Biochemist: The target is a fatty acyl-CoA reductase, possibly just one domain of it: MDLGRVQHFLQGTTILIIGATGFLAKVFLEKVLRVQPDIKKLYLLLRASNSDIASQRLQNEVIQTDLFRVLRDKWGKDFDSFISQKVVVVAGDISLENFGLENVNLQNEMLEEIDIIVNFAACTKFHER

The starting binder is a nanobody: DVQLVESGGGLVQPGGSLRLSCAASGRILRRPIMGWFRQAPGKAREFVVAINRNGGTLDAVSLEGRFTISRDNAKNTVYLQINSLRPEDTAVYYCASIVRIISLGDIDPSDADYWGQGTLVTVSS

Modelled complex:
Amino acid sequence: MDLGRVQHFLQGTTILIIGATGFLAKVFLEKVLRVQPDIKKLYLLLRASNSDIASQRLQNEVIQTDLFRVLRDKWGKDFDSFISQKVVVVAGDISLENFGLENVNLQNEMLEEIDIIVNFAACTKFHER
Amino acid sequence: DVQLVESGGGLVQPGGSLRLSCAASGRILRRPIMGWFRQAPGKAREFVVAINRNGGTLDAVSLEGRFTISRDNAKNTVYLQINSLRPEDTAVYYCASIVRIISLGDIDPSDADYWGQGTLVTVSS
């Protein structure tokens, strides 16, 4: 499958990413943001006890890593604004009913917005072998 | 619940055209990506084409644009236009709801959560 064609198909779409702190998830997130900045939104499901901790995990484990250096350099002073526009961090757990989300309004909005679900949690297990 | 019913299959001559329909009912409006797959005798089911909620389309590279998908949201119906039919296009064609993409650039049957029962297209010699 031509990556450019799939990336173009993703224009204006909303994606839920599960396992977002895994290596493959970080690579996917960086690639989409770099080559398809017109994505509508990316929801990142991170295991955390609340949204503040989930946001700290996003910063420390994902977007401040060396993998995102090219993207940070591209956006410069606008990088934080770009991330804020495109990425929504959700504190939750794939193993729990409704992903463990406590906010019913956020849960409903997320379910209605999401076009595609990408689950990297299972892919981490495959790479270990 | 979600139901997908394909129609429009049949026998066609090589070089001809055919339009398949997929009527959706239930909660299919919550599945913004719809697509078509096909399965030829003795072969694995394969991706043909998909359409997102914005009208953007993606087709399998090997089919080289002979397959065009469209949707009519007012009728909850998805269409597949097949042009320049060849004998190798003989297959059961399945409408599907596509909910996840596990591998970038590669859509396969595991990316779909709901399927129709299929409609047979036969291209005679």

Where do they meet?

Structural biologist: Every structure and outcome here is computed, with the effects of changes inferred from predicted interfaces rather than measured. Numbering is sequential along each chain, not by an antibody scheme. The binder's CDR2 loop lies against the target helix bearing Arg5, Val6 and Phe9, and reaches the acidic loop residue Asp115. CDR1 also meets target Phe9 and Asp115, while CDR3 pairs with the target strand at Ile117 and covers hydrophobic residues including Phe28. Each mutant of the binder is compared with the parent, the best design so far.

Biochemist: Binder Arg53 makes a salt bridge with target Asp115 and a hydrogen bond to the Glu113 backbone. Binder Leu58 rests on target Arg5, Val6 and Phe9. Would Arg53→Asn/Leu58→Thr strengthen the grip?

Structural biologist: No, the predicted grip weakens. Asn53 only grazes target Asp115, and Thr58 keeps just Phe9. Losing the charge pair is a plausible cause, though neither change is isolated.

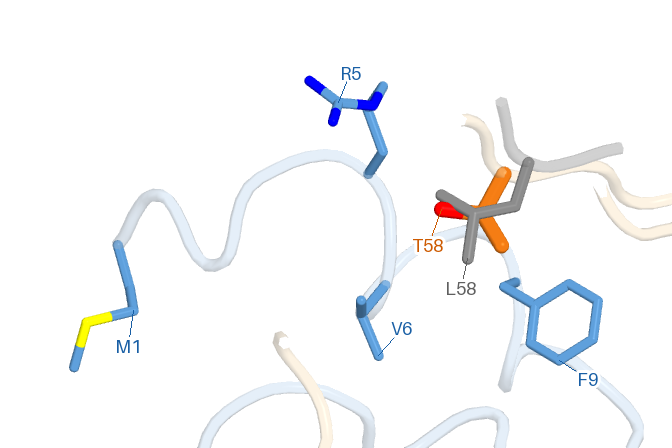
Leu58→Thr beside target Arg5, Val6 and Phe9, with the old side chain gray, the new one orange and target residues blue. Here and below, any dashes link polar atoms that lie close in one sampled model; only those that persist from model to model count as bonds in the text.

Biochemist: Starting from those same contacts, what does Arg53→His/Leu58→Phe do to the strength of the complex?

Structural biologist: It weakens it in the model. Phe58 keeps leucine's partners, but His53 offers only a hydrogen bond to target Asp115. The binder shifts, its Asn52 gaining target Thr13 and its Pro32 leaving Asp115. Shorter, mostly neutral histidine probably replaces arginine poorly.

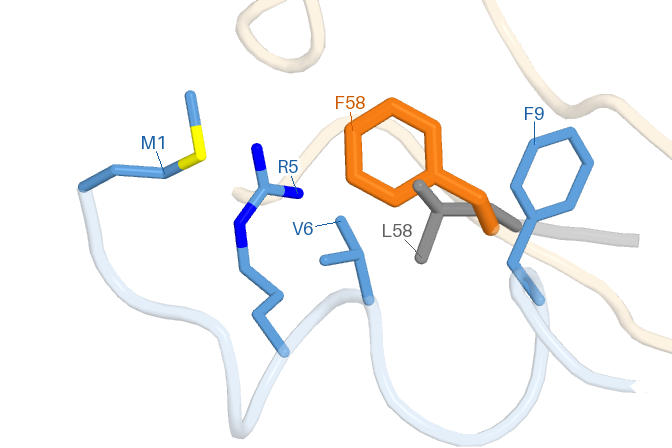
Leu58→Phe beside target Arg5, Val6 and Phe9.

Biochemist: Binder Asn52 lies against target Phe9, as Leu58 does, and hydrogen-bonds to its backbone. Does Asn52→Ile/Leu58→Tyr make the binder less effective?

Structural biologist: Yes, far less effective by prediction, with no reliable pose to inspect. Isoleucine's side chain cannot make that hydrogen bond, which may contribute.

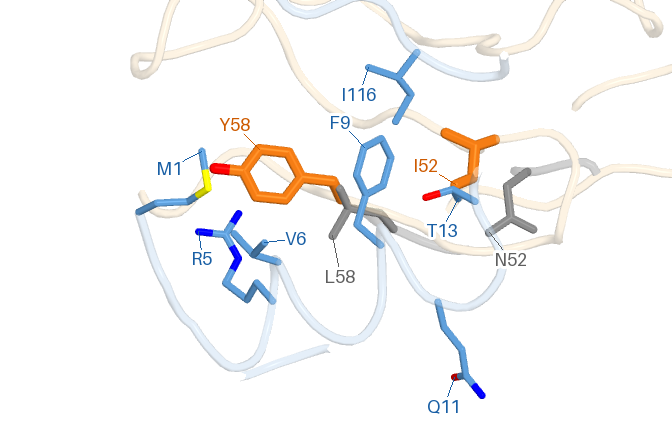
Asn52→Ile/Leu58→Tyr with target Arg5, Val6, Phe9 and Thr13.

Biochemist: Binder Ala50 sits against target Phe9, Gly56 brushes it, and Arg53 holds target Asp115. Is Ala50→Asn/Arg53→Ile/Gly56→Asn worth pursuing?

Structural biologist: No, it is expected to bind much worse, and its placement is uncertain. The changes remove a positive charge and might crowd target Phe9.

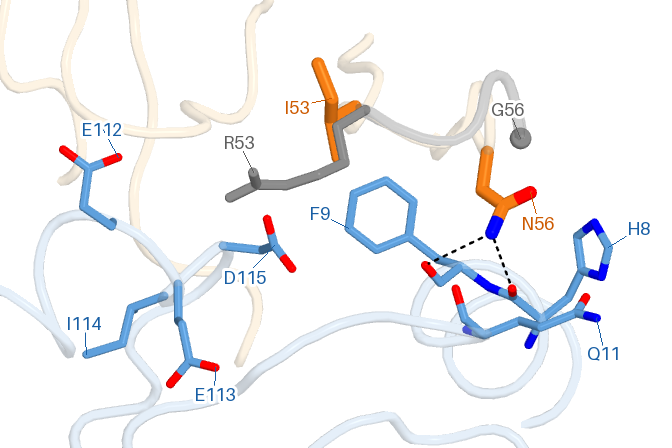
Arg53→Ile/Gly56→Asn with target Phe9, Glu113 and Asp115.

Biochemist: In CDR3, Gly105 skims target Val6 and Ile107 has no steady partner. Would Gly105→Tyr/Ile107→Asp bind any differently from the parent?

Structural biologist: Essentially no differently, as modelled, so the parent stays. Tyr105 grazes target Val27, Phe28 and Lys31, and the Asp107 backbone hydrogen-bonds to target Arg5. As the pose shifts, binder Leu29 and Arg30 gain contacts while Pro32 loses target Asp115. New contacts need not bring a net benefit.

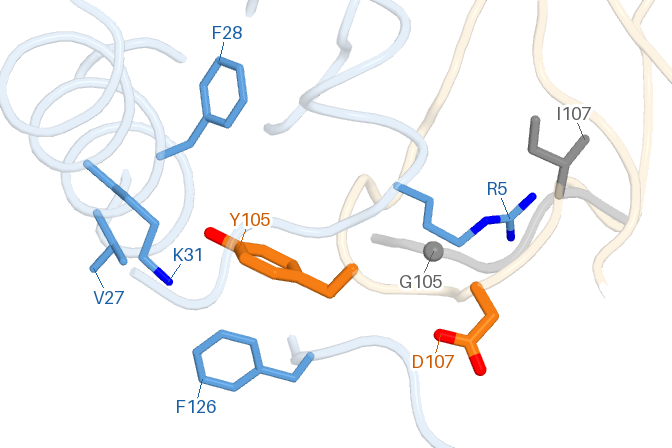
Gly105→Tyr/Ile107→Asp near target Arg5, Val27, Phe28 and Lys31, with the old binder overlaid on the new pose.

Biochemist: Binder Ile51 hardly reaches target Phe9, while Arg53 engages target Glu113 and Asp115. Tell me what Ile51→Phe/Arg53→Lys does to affinity.

Structural biologist: It lowers predicted affinity. Phe51 stays peripheral, and Lys53 keeps the salt bridge but loses the backbone bond and approaches the target's positive Lys40. The binder moves, giving up contacts that include its pairing with target Ile117. Charge alone may not suffice at position 53.

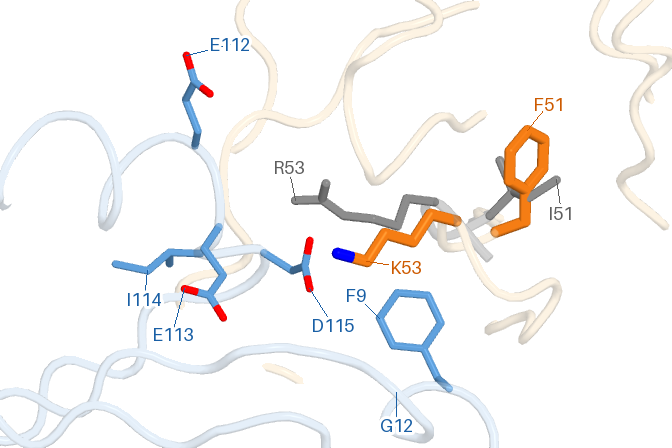
Ile51→Phe/Arg53→Lys with target Phe9, Glu113 and Asp115.

Biochemist: Binder Pro32 leans on target Asp115, Arg100 leans on target Ile117, and Ile107 remains unengaged. Would Pro32→Val/Arg100→Lys/Ile107→Glu tighten the grip?

Structural biologist: No, the computed grip is far weaker, and there is no trustworthy pose to explain why. Losing proline's rigidity in CDR1 is one possibility.

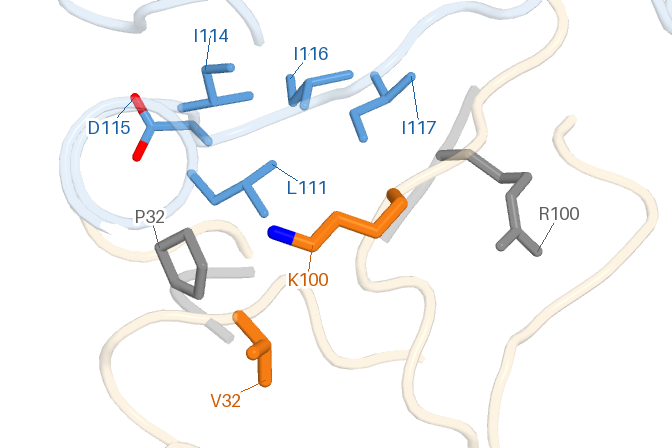
Pro32→Val/Arg100→Lys with target Asp115, Ile116 and Ile117.

Biochemist: Binder Asn52 and Arg53 hydrogen-bond to the target backbone at Phe9 and Glu113, respectively. What does Asn52→Trp/Arg53→Asn do to the complex's strength?

Structural biologist: It weakens it greatly in the prediction, leaving the arrangement unresolved. Tryptophan may be too bulky here, and asparagine lacks arginine's reach and charge.

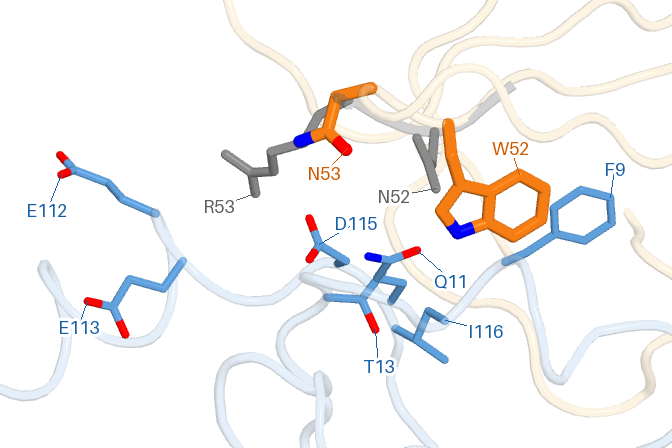
Asn52→Trp/Arg53→Asn with target Phe9, Thr13, Glu113 and Asp115.

Biochemist: Binder Ile33 spans target Phe9, Asp115 and Ile116, while Ile51 just brushes Phe9. Does Ile33→Thr/Ile51→Pro render the binder less effective?

Structural biologist: Yes, much less, according to the model, which cannot place it reliably. Threonine offers less hydrophobic surface, and proline could distort the backbone leading into CDR2.

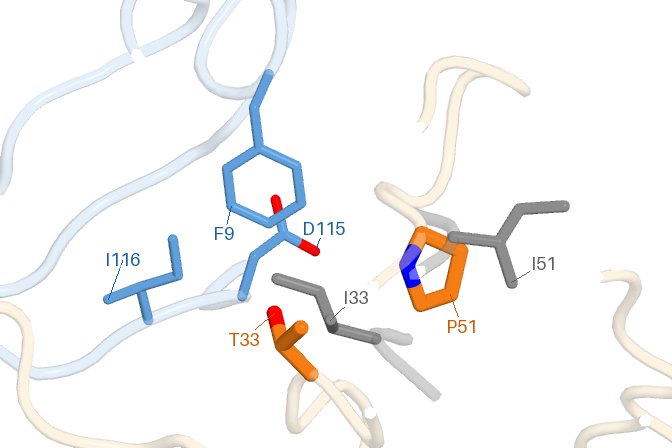
Ile33→Thr/Ile51→Pro with target Phe9, Asp115 and Ile116.

Biochemist: Binder Asn54 hydrogen-bonds to the target's Gly12 backbone, Arg100 lies on target Ile117, and Asp108 has no lasting contact. Is Asn54→Lys/Arg100→Met/Asp108→His worth pursuing?

Structural biologist: Yes, it is predicted to bind better and becomes the parent. Lys54 forms a salt bridge with target Asp115, Met100 covers target Ile117 and Asn119, and His108 grazes target Arg129. Backbone pairing moves from binder Val99 with target Ile117 to binder Ile101 with target Asn119, and Ile101 leaves target Ile116. The added charge pair and a nonpolar side chain along the strand may both help.

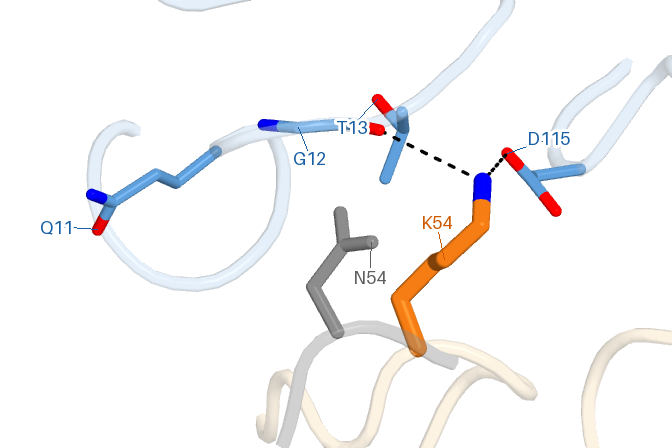
Asn54→Lys with target Gly12, Thr13 and Asp115.

Biochemist: Binder Arg53 now bonds to the target backbone at Glu112, Glu113 and Ile114, besides bridging to Asp115. Binder Ile102 skims target Asn119 and Ala122. Would Arg53→Lys/Ile102→Pro bind any differently?

Structural biologist: Yes, more weakly in the model. In a shifted pose, Lys53 loses target Glu113 and the salt bridge, while Pro102 brushes target Met1 and Arg129. Arginine's branched tip probably serves more partners at once, though proline may share the blame.

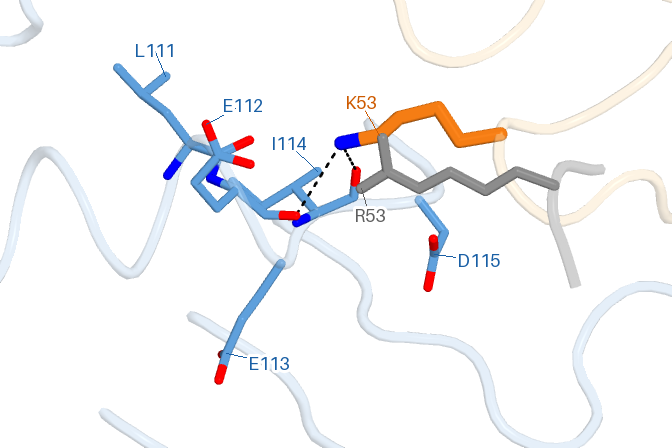
Arg53→Lys with target Glu112, Glu113, Ile114 and Asp115.

Biochemist: Binder Val99 and Gly105 lightly touch target Ile117 and Met1, respectively. Tell me what Val99→Ser/Gly105→Asp does to affinity.

Structural biologist: It raises computed affinity, so both changes carry forward. Ser99 remains marginal, Asp105 settles against target Met1, and binder Arg30 and Ile101 pick up target Leu111 and Ile116. The loops may simply seat better.

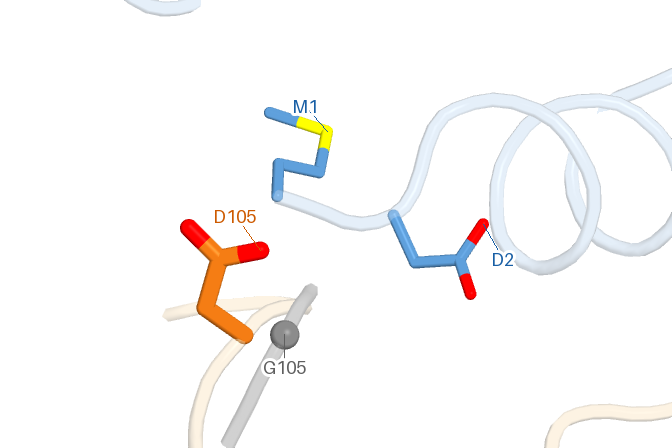
Gly105→Asp with target Met1 and Asp2.

Biochemist: Binder Leu58 still covers target Arg5, Val6 and Phe9, and Leu104 meets target Val6, Phe9, Leu10 and Phe28. Would Leu58→Asn/Leu104→Val strengthen the grip?

Structural biologist: Yes, predicted binding strengthens, making this the parent. Asn58 keeps only target Phe9, and Val104 only Leu10 and Phe28, so their own contacts don't explain it. The binder's Asp105 backbone gains a hydrogen bond to target Arg5, perhaps because CDR3 can settle closer.

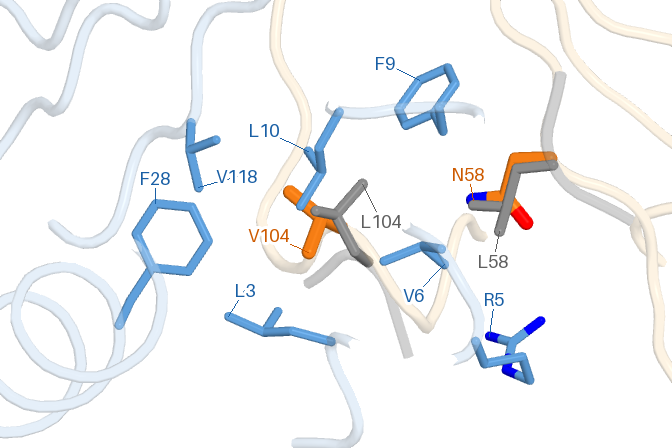
Leu58→Asn/Leu104→Val with target Arg5, Val6, Phe9, Leu10 and Phe28.

Biochemist: Binder Arg30 now only grazes target Leu111 and Ile114, while Met100 lies across target Ile117 and Asn119. What does Arg30→Gly/Met100→Leu do to the complex?

Structural biologist: It is expected to weaken it. Gly30 loses touch, and Leu100 keeps the same partners, so the contacts say little. Glycine might loosen CDR1, or branched leucine might fit less well.

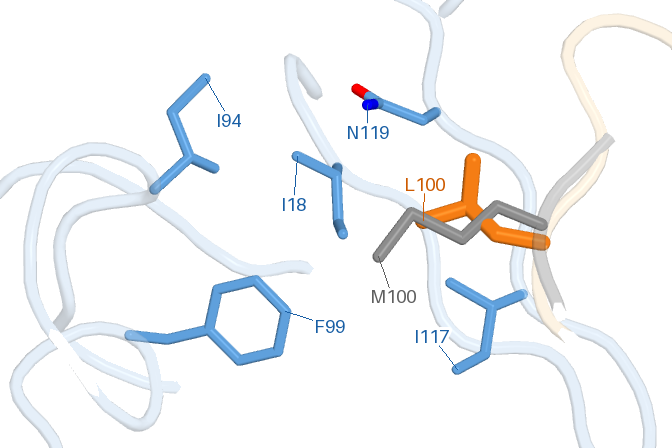
Met100→Leu with target Ile18, Ile117 and Asn119.

Biochemist: Binder Ile101 nestles against target Ile116 and Val118 and pairs backbones with Ile117 and Asn119. Binder Ile102 contacts target Ala122, Cys123 and Phe126. Does Ile101→Arg/Ile102→Tyr make the binder less effective?

Structural biologist: Yes, the prediction is far worse, with no dependable pose. A charge and a large ring probably suit this closely fitted, nonpolar stretch poorly.

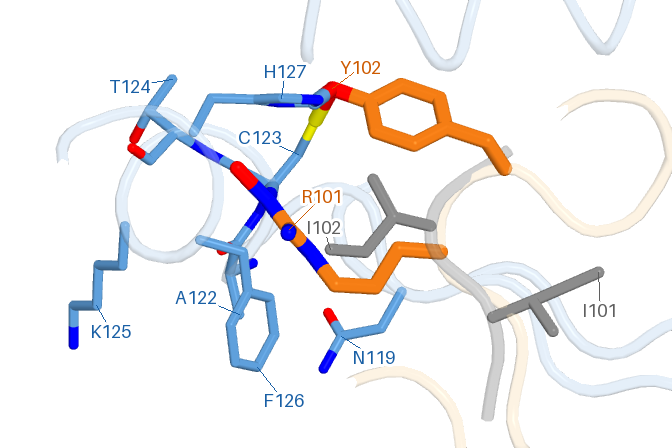
Ile101→Arg/Ile102→Tyr with target Asn119, Ala122, Cys123 and Phe126.

Biochemist: With binder Arg30 still skimming target Leu111 and Ile114, and Ile102 on that same patch, is Arg30→Met/Ile102→Val worth pursuing?

Structural biologist: Not for binding, which is predicted to stay about level, so the parent stands. Met30 rests on target Leu111 and Ile117, while Val102 loses target Phe126. The effects may cancel, or both may be small.

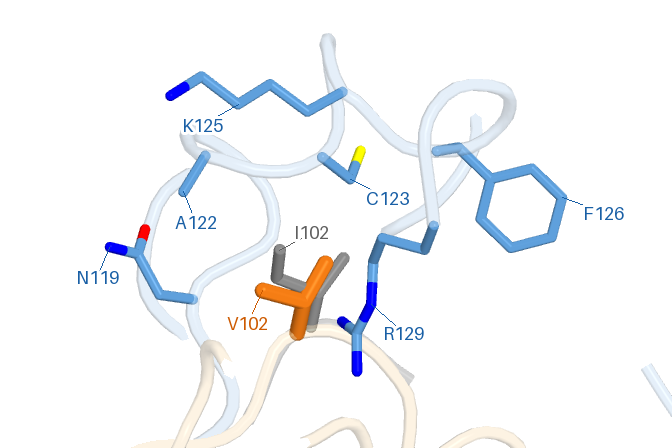
Ile102→Val with target Ala122, Cys123 and Phe126.

Biochemist: Which design comes out best?

Structural biologist: The one carrying Asn54→Lys/Leu58→Asn/Val99→Ser/Arg100→Met/Leu104→Val/Gly105→Asp/Asp108→His. It is predicted to bind far better than the starting nanobody, with moderate confidence in its interface. Its sequence is: DVQLVESGGGLVQPGGSLRLSCAASGRILRRPIMGWFRQAPGKAREFVVAINRKGGTNDAVSLEGRFTISRDNAKNTVYLQINSLRPEDTAVYYCASISMIISVDDIHPSDADYWGQGTLVTVSS

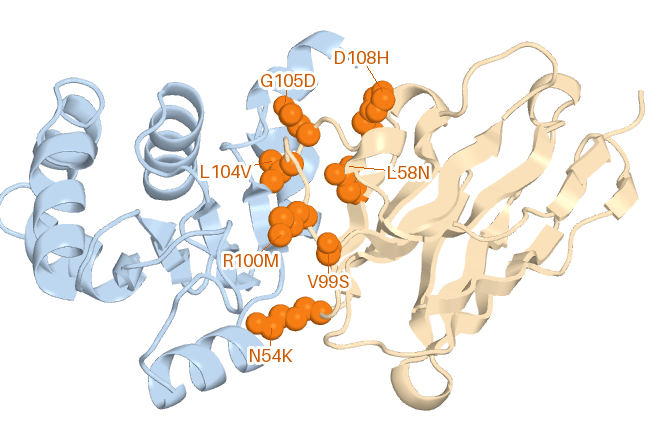
The final complex, with the target pale blue, the binder pale orange and side chains that differ from the start as orange spheres.

Biochemist: So what does this target want from a binder?

Structural biologist: The predictions favor positive charge facing target Asp115, from binder Lys54 and Arg53, the latter also bonding to the neighboring target backbone. Around target Phe9, they favor the binder's hydrophobic Ile33 and small, hydrogen-bonding Asn52, while position 58 need not be hydrophobic.

In CDR3, they favor nonpolar, nonaromatic side chains: Met100 and Ile101 along the target strand, supported by backbone pairing, Ile102 on the following helix, and Val104 against target Leu10 and Phe28. Polar residues line the edges, with binder Asp105 at the target's N-terminus and binder Asp106, His108 and Asp111 around target Arg129.

They argue against replacing binder Arg53, putting bulky hydrophobic residues at 52, introducing proline at 51 or 102, and adding charge and bulk at 101 and 102. Every mutant combines changes, so each preference at a single position remains an inference.